Scientist: A tyrosine sits amid the helices of this site on ribosomal RNA small subunit methyltransferase G from Acidobacteriota.

The target sequence is: MLTPESSPLLFDRYLALLGQWNQTHALTSLAPADRYEELILDASILLPHLETVPAGSHVVDFGSGAGIPAIVLAILRPDLRITALDAAQKKTMFIQQVILELKLANVEALHGRAELIPSLHASVGVAKAVGSPRLLASWMDRHTVPGGFFLALKSQDWMNEEHPAHWSCTPHPYQLPTRGSRVVLRMDPV

The starting minibinder, 88 residues long, is: MDIEELEKRVDEAFKKYPDLSPQTKKNAKIIIFSIASAYEKLAKEEEDDDDDDDGRRRRRRARRLEFTIKFYLDNVLPEYDKKRKEKQ

Here is the predicted structure of the unmutated complex.
Amino acid sequence: MLTPESSPLLFDRYLALLGQWNQTHALTSLAPADRYEELILDASILLPHLETVPAGSHVVDFGSGAGIPAIVLAILRPDLRITALDAAQKKTMFIQQVILELKLANVEALHGRAELIPSLHASVGVAKAVGSPRLLASWMDRHTVPGGFFLALKSQDWMNEEHPAHWSCTPHPYQLPTRGSRVVLRMDPV
Amino acid sequence: MDIEELEKRVDEAFKKYPDLSPQTKKNAKIIIFSIASAYEKLAKEEEDDDDDDDGRRRRRRARRLEFTIKFYLDNVLPEYDKKRKEKQ
């Protein structure tokens, strides 16, 4: 279990690695001053929605990108098993470097397409800014265990995106301090 | 902001949510203290590369930290309380 003193250093190290890699890879367009709020603080809103998820449960971050929210969840819930899935090899190589440098024991990077790989048997799916609710549901249909659900970090435009017929979508709106209105979209199979 | 003062402020806010688990309180402190550390580092980088008034930059950093603490207290902690009541 991580201590408060070690965990703040891990987020700083993540952002340092991101900055280094971003010099030669397009991992983020965020200015350095915005990264903590947009990547770390934003992901932390998922924690209440994961409070009742038991230790050992498998969480899959679909389209993990620079490892968000996967890395934040790995640091703050070391009792969960996390897979950071992304179809772009350069993204998963970055995530793997983060895992090695921060010595994270509960997260893996997986290079693959959600619609093509075998089921990951996810108790929870998570995603930030990737795909419509209909697309996310289609991925989770393939990867869910019974009773599994999905949490998506979306903008307010989620209502204008395609919605699934057999997954409910329950919005939980919030405001980032300077980055605008957002929603955690809770999705459950009906 | 002094670390002890920040911790006292966070502990005072926890009194509004008496059912928070020890792990939830620990995670709240990790995020809030990480934000304080991150803004301190950004302040050092800005001093090296910016001609702006030191007082203005210091006030801006303090405001960002305050907004971030308020975000956690107004959005994250209440959501924990809501989820715990739904489980009961």

Colleague: That is target Tyr36, on a surface facing the binder's second and third helices. All structures and binding changes here are computed, not measured.

Scientist: On the second helix, binder Lys26 grazes target Leu2, and Ile30 rests on target Ser7 and Leu76. Is K26R with I30L a good or bad idea?

Colleague: Neither; predicted binding holds steady, so the start remains the reference. Arg26 finds no lasting partner, while Leu30 meets target Pro4 and Ser7. One aliphatic side chain seems to substitute for another.

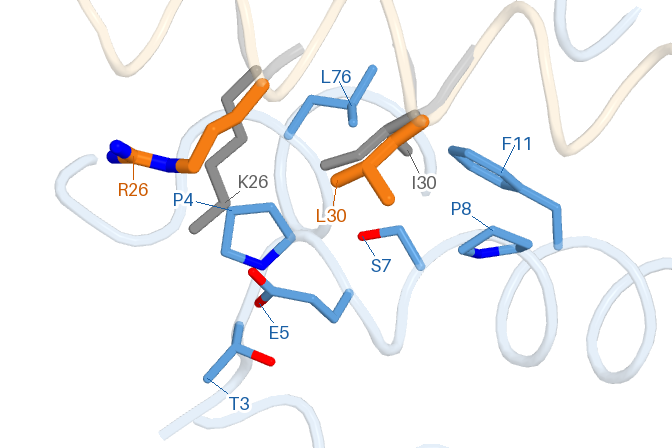
I30L and K26R near target Pro4, Ser7 and Leu76, with old side chains gray, new ones orange and target residues blue. In every panel, a dashed line is a polar contact in that particular model; the text goes by what most predictions agree on, which may be fewer bonds.

Scientist: Binder Ala38 touches target Tyr36. Is the A38R variant predicted to bind worse?

Colleague: No, about equally, and it is dropped. Arg38 still lies against Tyr36, and contacts gained elsewhere may offset those lost.

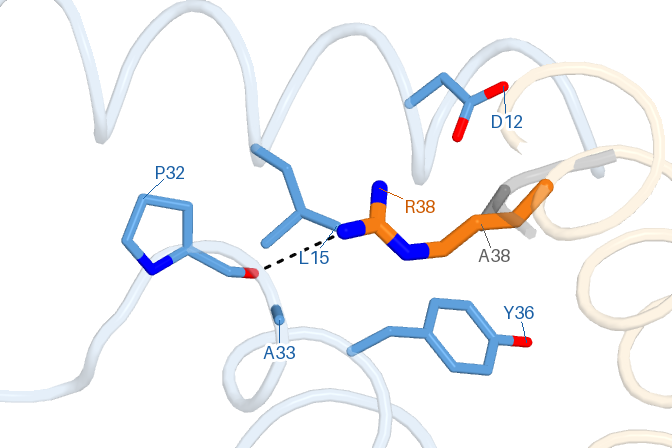
A38R beside target Asp12, Ala33 and Tyr36.

Scientist: Binder Leu42 contacts target Ala33. Suppose L42F is present. Does the design become a poorer binder?

Colleague: No, it is modelled as about as good, and leucine stays. The pose shifts, placing Phe42 against target Leu9 and Asp12. The larger ring apparently trades one arrangement for a comparable one.

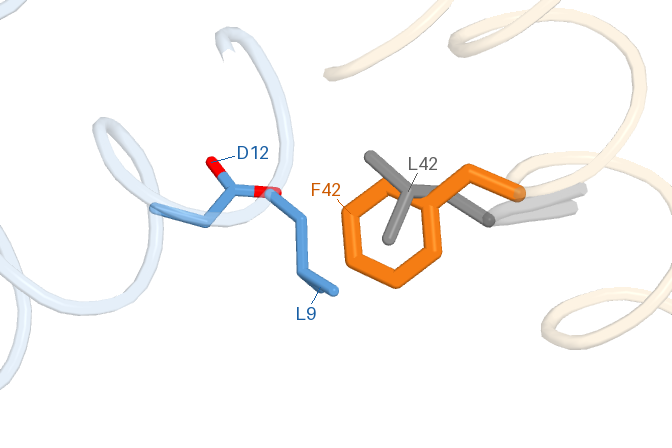
L42F near target Leu9 and Asp12, with the old binder overlaid on the new pose.

Scientist: Binder Gln23 brushes target Leu76, and Lys41 has no stable contact. Imagine Q23E with K41R. How does predicted affinity compare?

Colleague: Roughly unchanged, so neither is kept. Glu23 has no steady partner. Arg41 reaches target Leu9, but binder Asn27 loses its hydrogen bond to the backbone of target Leu76, perhaps cancelling any gain.

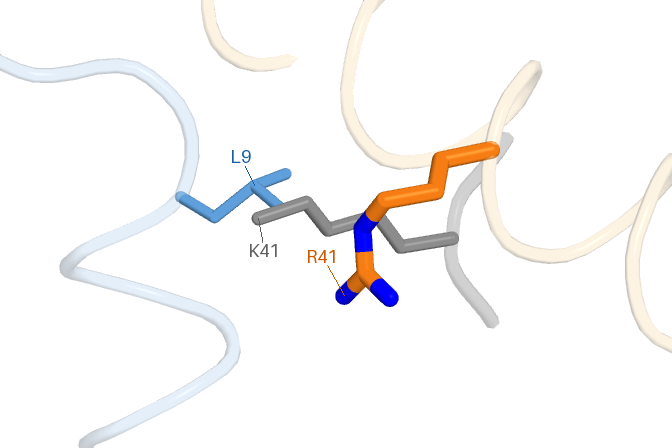
K41R near target Leu9, with the old binder overlaid on the new pose.

Scientist: Binder Thr24 skims target Glu51, and Ser37 makes no lasting contact. Is the version with T24S and S37I better than the reference?

Colleague: Yes, it is the better predicted binder and becomes the reference. Ser24 has no stable partner, whereas Ile37 covers target Pro8 and Leu9. Binder Ile30 also gains target Phe11, and binder Phe33 gains Pro8. A broader nonpolar patch plausibly helps, though neither mutation is tested alone.

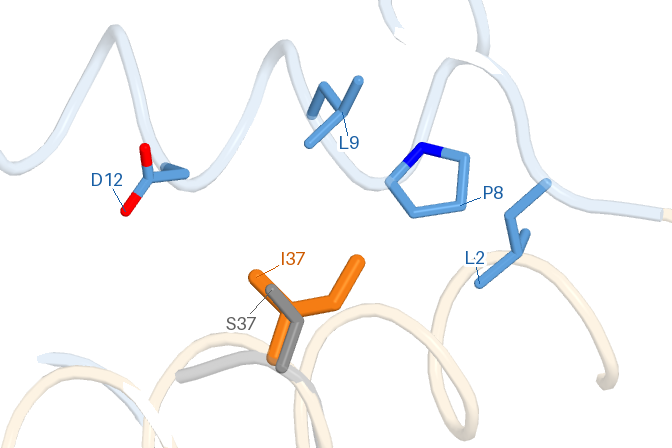
S37I beside target Pro8, Leu9 and Asp12.

Scientist: Binder Ile30 now nestles among target Ser7, Pro8, Phe11 and Leu76, while Phe33 meets target Leu2 and Pro8. I30S with F33R: good idea or bad?

Colleague: Bad idea; predicted binding drops, and both are discarded. In a shifted pose, Ser30 only grazes target Pro4 and Arg33 holds nothing steadily. Polar side chains probably cover this nonpolar patch poorly, but the two effects cannot be separated.

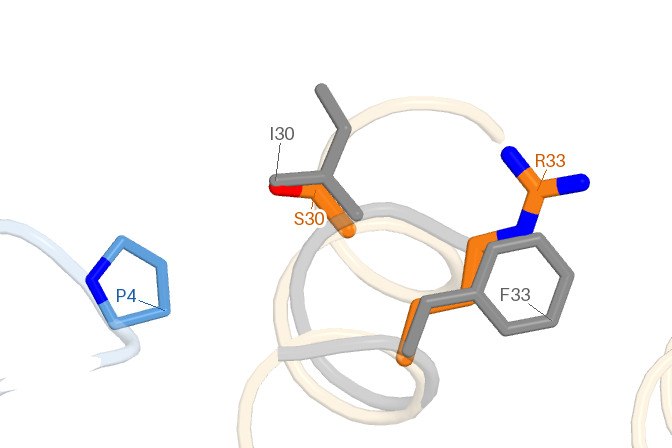
I30S and F33R near target Pro4, with the old binder overlaid on the new pose.

Scientist: On the third helix, binder Phe67 just reaches target Pro177. Is F67Y expected to bind worse?

Colleague: Yes, worse in the prediction, so phenylalanine stays. Tyr67 touches Pro177 just as lightly, and the contacts do not explain the decline.

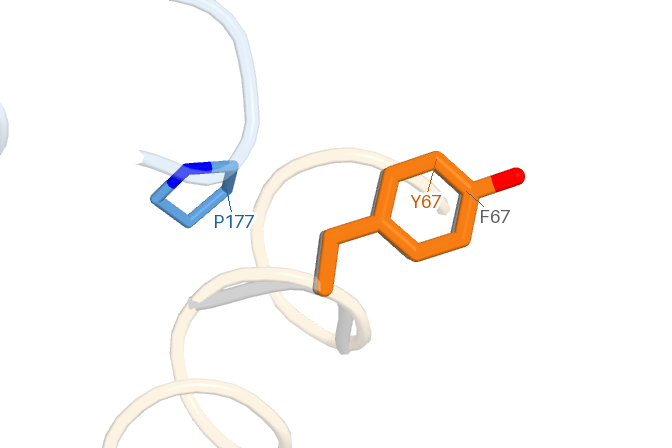
F67Y beside target Pro177.

Scientist: Binder Ile31 sits against target Phe11, Ser44 and Leu76, and its backbone hydrogen-bonds to target Tyr36. Suppose we have I31G. Is that a poorer binder?

Colleague: Yes, a poorer one as modelled, and it is not kept. Gly31 has no lasting contact, the pose moves, and binder Asn27 lets go of target Leu76. Glycine likely removes a hydrophobic anchor and may also loosen the helix.

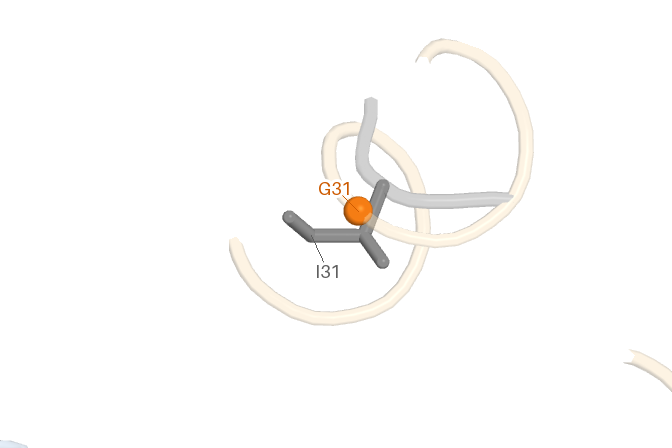
I31G, with the old binder overlaid on the new pose.

Scientist: Binder Ser34 fits against target Pro8, Phe11 and Tyr36, hydrogen-bonding to the tyrosine. Imagine only S34V differs. How does it compare?

Colleague: Its predicted affinity is lower than the reference's, so serine stays. The binder shifts, leaving Val34 against target Pro4. Valine lacks a hydroxyl and adds a branch, so it may both forfeit the bond and crowd the spot.

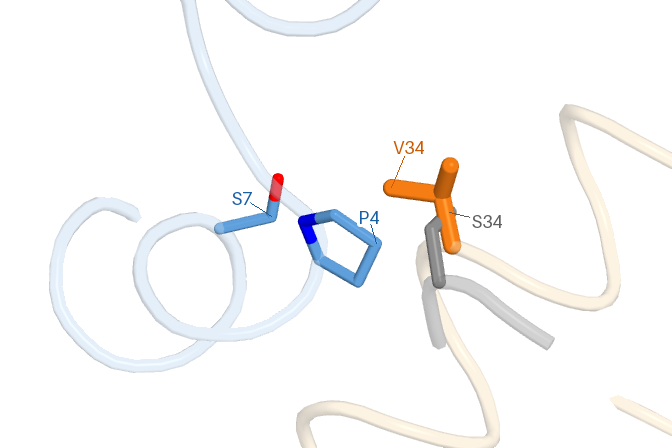
S34V near target Pro4 and Ser7, with the old binder overlaid on the new pose.

Scientist: Binder Phe33 lies on target Leu2 and Pro8, and Arg84 brushes target Glu51. Does F33W with R84K make a better binder?

Colleague: No, the predictions are on par, and the reference stands. Trp33 covers target Pro4 and Pro8, while Lys84 has no steady contact. Either aromatic side chain seems able to cover Pro8.

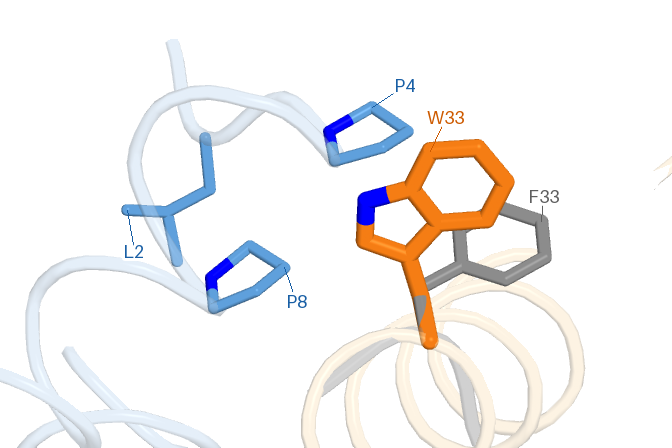
F33W beside target Leu2, Pro4 and Pro8.

Scientist: Binder Tyr80, on the third helix, leans on target Leu47, Pro48 and Glu51. Is Y80I a good or bad idea?

Colleague: A good idea: predicted affinity rises sharply, and this becomes the reference. Ile80 touches the same three residues. Elsewhere, binder Tyr72 gains target Ser44, and binder Arg64 gains target Thr178 while nearing the like-charged target Arg179. The more compact side chain may let the helix settle better, though the contacts do not fully explain so large a gain.

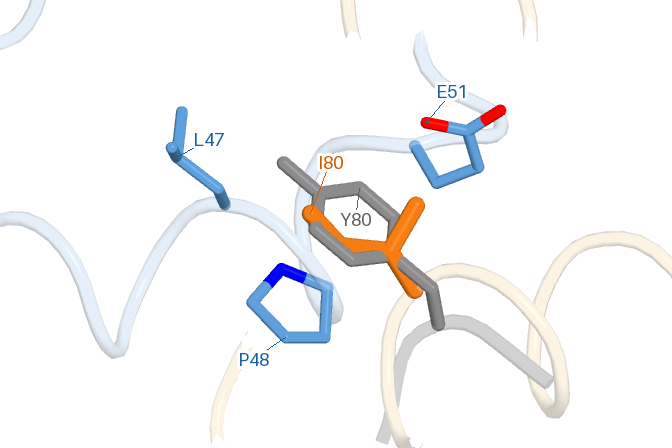
Y80I against target Leu47, Pro48 and Glu51.

Scientist: Binder Ile35 touches target Tyr36, and Glu79 touches target Pro48. Is the variant with I35A and E79L predicted to bind worse?

Colleague: No, about equally, and neither carries forward. Ala35 still meets Tyr36 and adds a backbone hydrogen bond to it, while Leu79 keeps Pro48. Binder Arg64 loses its salt bridge to target Glu37, so gains and losses may balance.

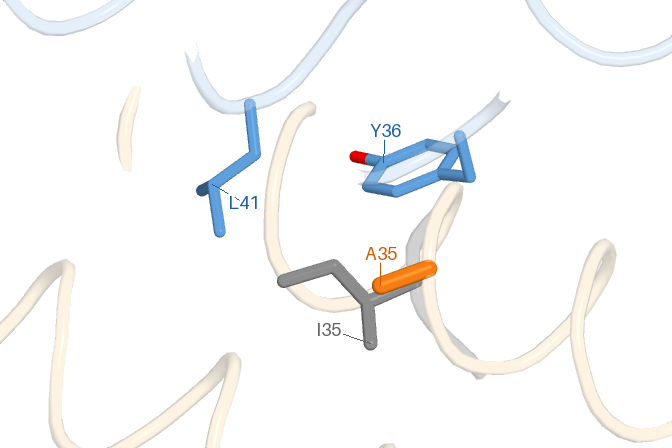
I35A near target Tyr36 and Leu41.

Scientist: Binder Ile3, on the first helix, has no stable target contact. Suppose I3L accompanies I35A, at that position against target Tyr36. Is the binder poorer?

Colleague: No, it is predicted to be about as good, leaving the reference in place. Leu3 stays unengaged and Ala35 retains Tyr36. Binder Tyr39 also reaches that tyrosine, possibly compensating for alanine's smaller size.

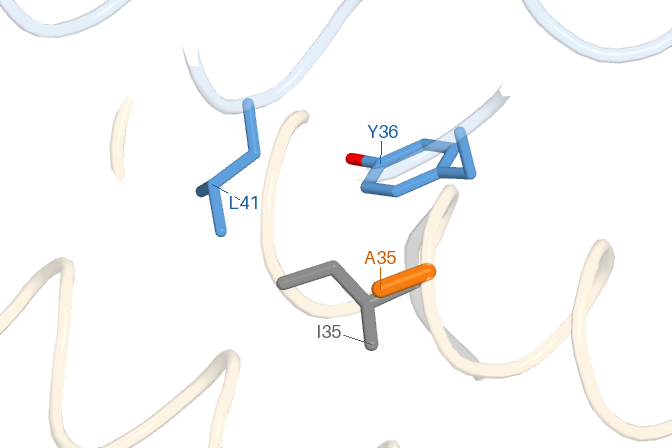
I35A with target Tyr36 and Leu41.

Scientist: Binder Lys87 rests on target Thr52, and Ile35 still rests on target Tyr36. Imagine I35A with K87A. How does it compare?

Colleague: Computed affinity is comparable, so the pair is set aside. Ala35 keeps Tyr36, again joined by binder Tyr39, while Ala87 scarcely reaches Thr52. Bulk at binder position 35 appears dispensable.

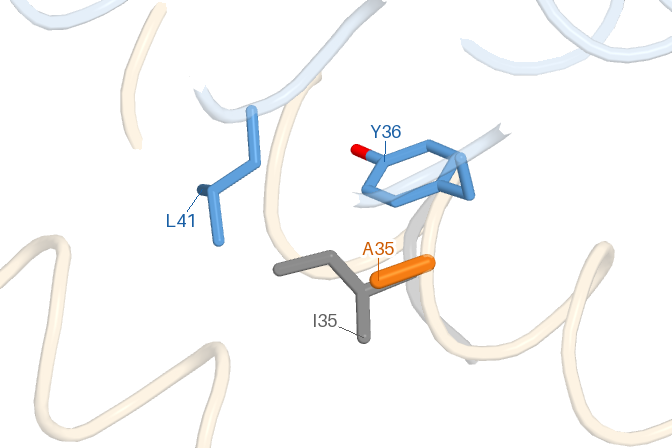
I35A beside target Tyr36 and Leu41.

Scientist: And K87A alone, replacing the lysine against target Thr52: is that better than the reference?

Colleague: No, they are on par in predicted binding, and lysine stays. Ala87 only brushes Thr52, suggesting that this peripheral contact contributes little.

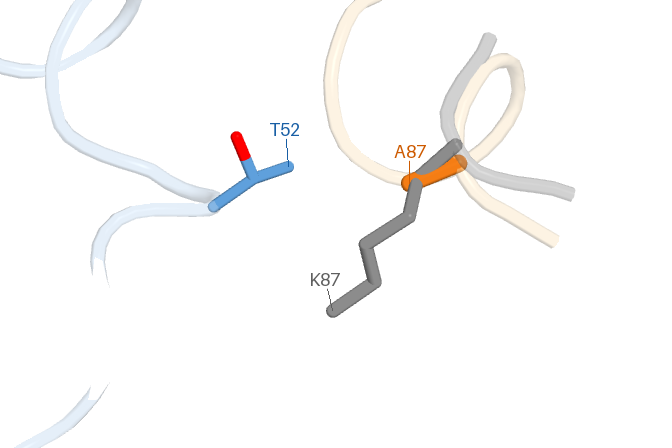
K87A beside target Thr52.

Scientist: Which design comes out best overall?

Colleague: The one carrying T24S, S37I and Y80I, which is predicted to bind far better than the start, with a confidently modelled interface.

Its sequence is: MDIEELEKRVDEAFKKYPDLSPQSKKNAKIIIFSIAIAYEKLAKEEEDDDDDDDGRRRRRRARRLEFTIKFYLDNVLPEIDKKRKEKQ

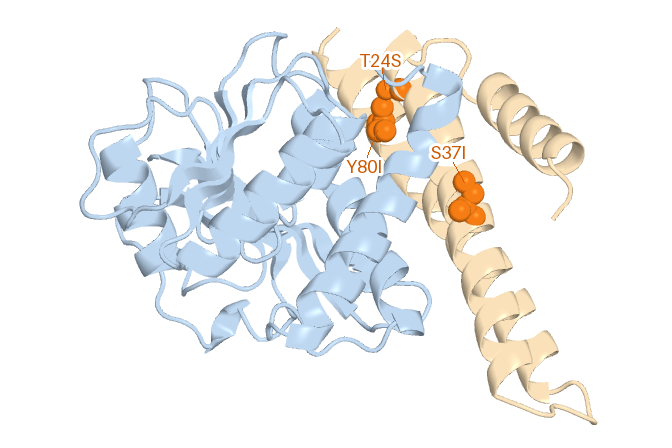
The final complex, with the target pale blue, the binder pale orange and the side chains changed by T24S, S37I and Y80I as orange spheres.

Scientist: So what does this target want from a binder?

Colleague: On the binder's second helix, the predictions favor nonpolar coverage of target Pro8, Phe11 and Leu76. That means an aliphatic residue at 30, isoleucine at 31, an aromatic ring at 33 and probably isoleucine at 37, though only 31 among these is varied alone. They also favor a small serine at 34, hydrogen-bonded to target Tyr36.

On the third helix, they strongly favor isoleucine over tyrosine at 80, against target Leu47 and Pro48. Binder Phe71 spans target Leu41, Ile45 and Tyr174. Salt bridges join binder Lys41 to target Asp12, binder Arg64 to target Asp34 and Glu37, and binder Arg84 to target Glu51, although no variant isolates their worth or that of Phe71.

Binder positions 35, 38, 42, 79 and 87 tolerate the substitutions tried. The predictions argue against glycine at 31, valine at 34, tyrosine at 67, and making 30 and 33 polar together.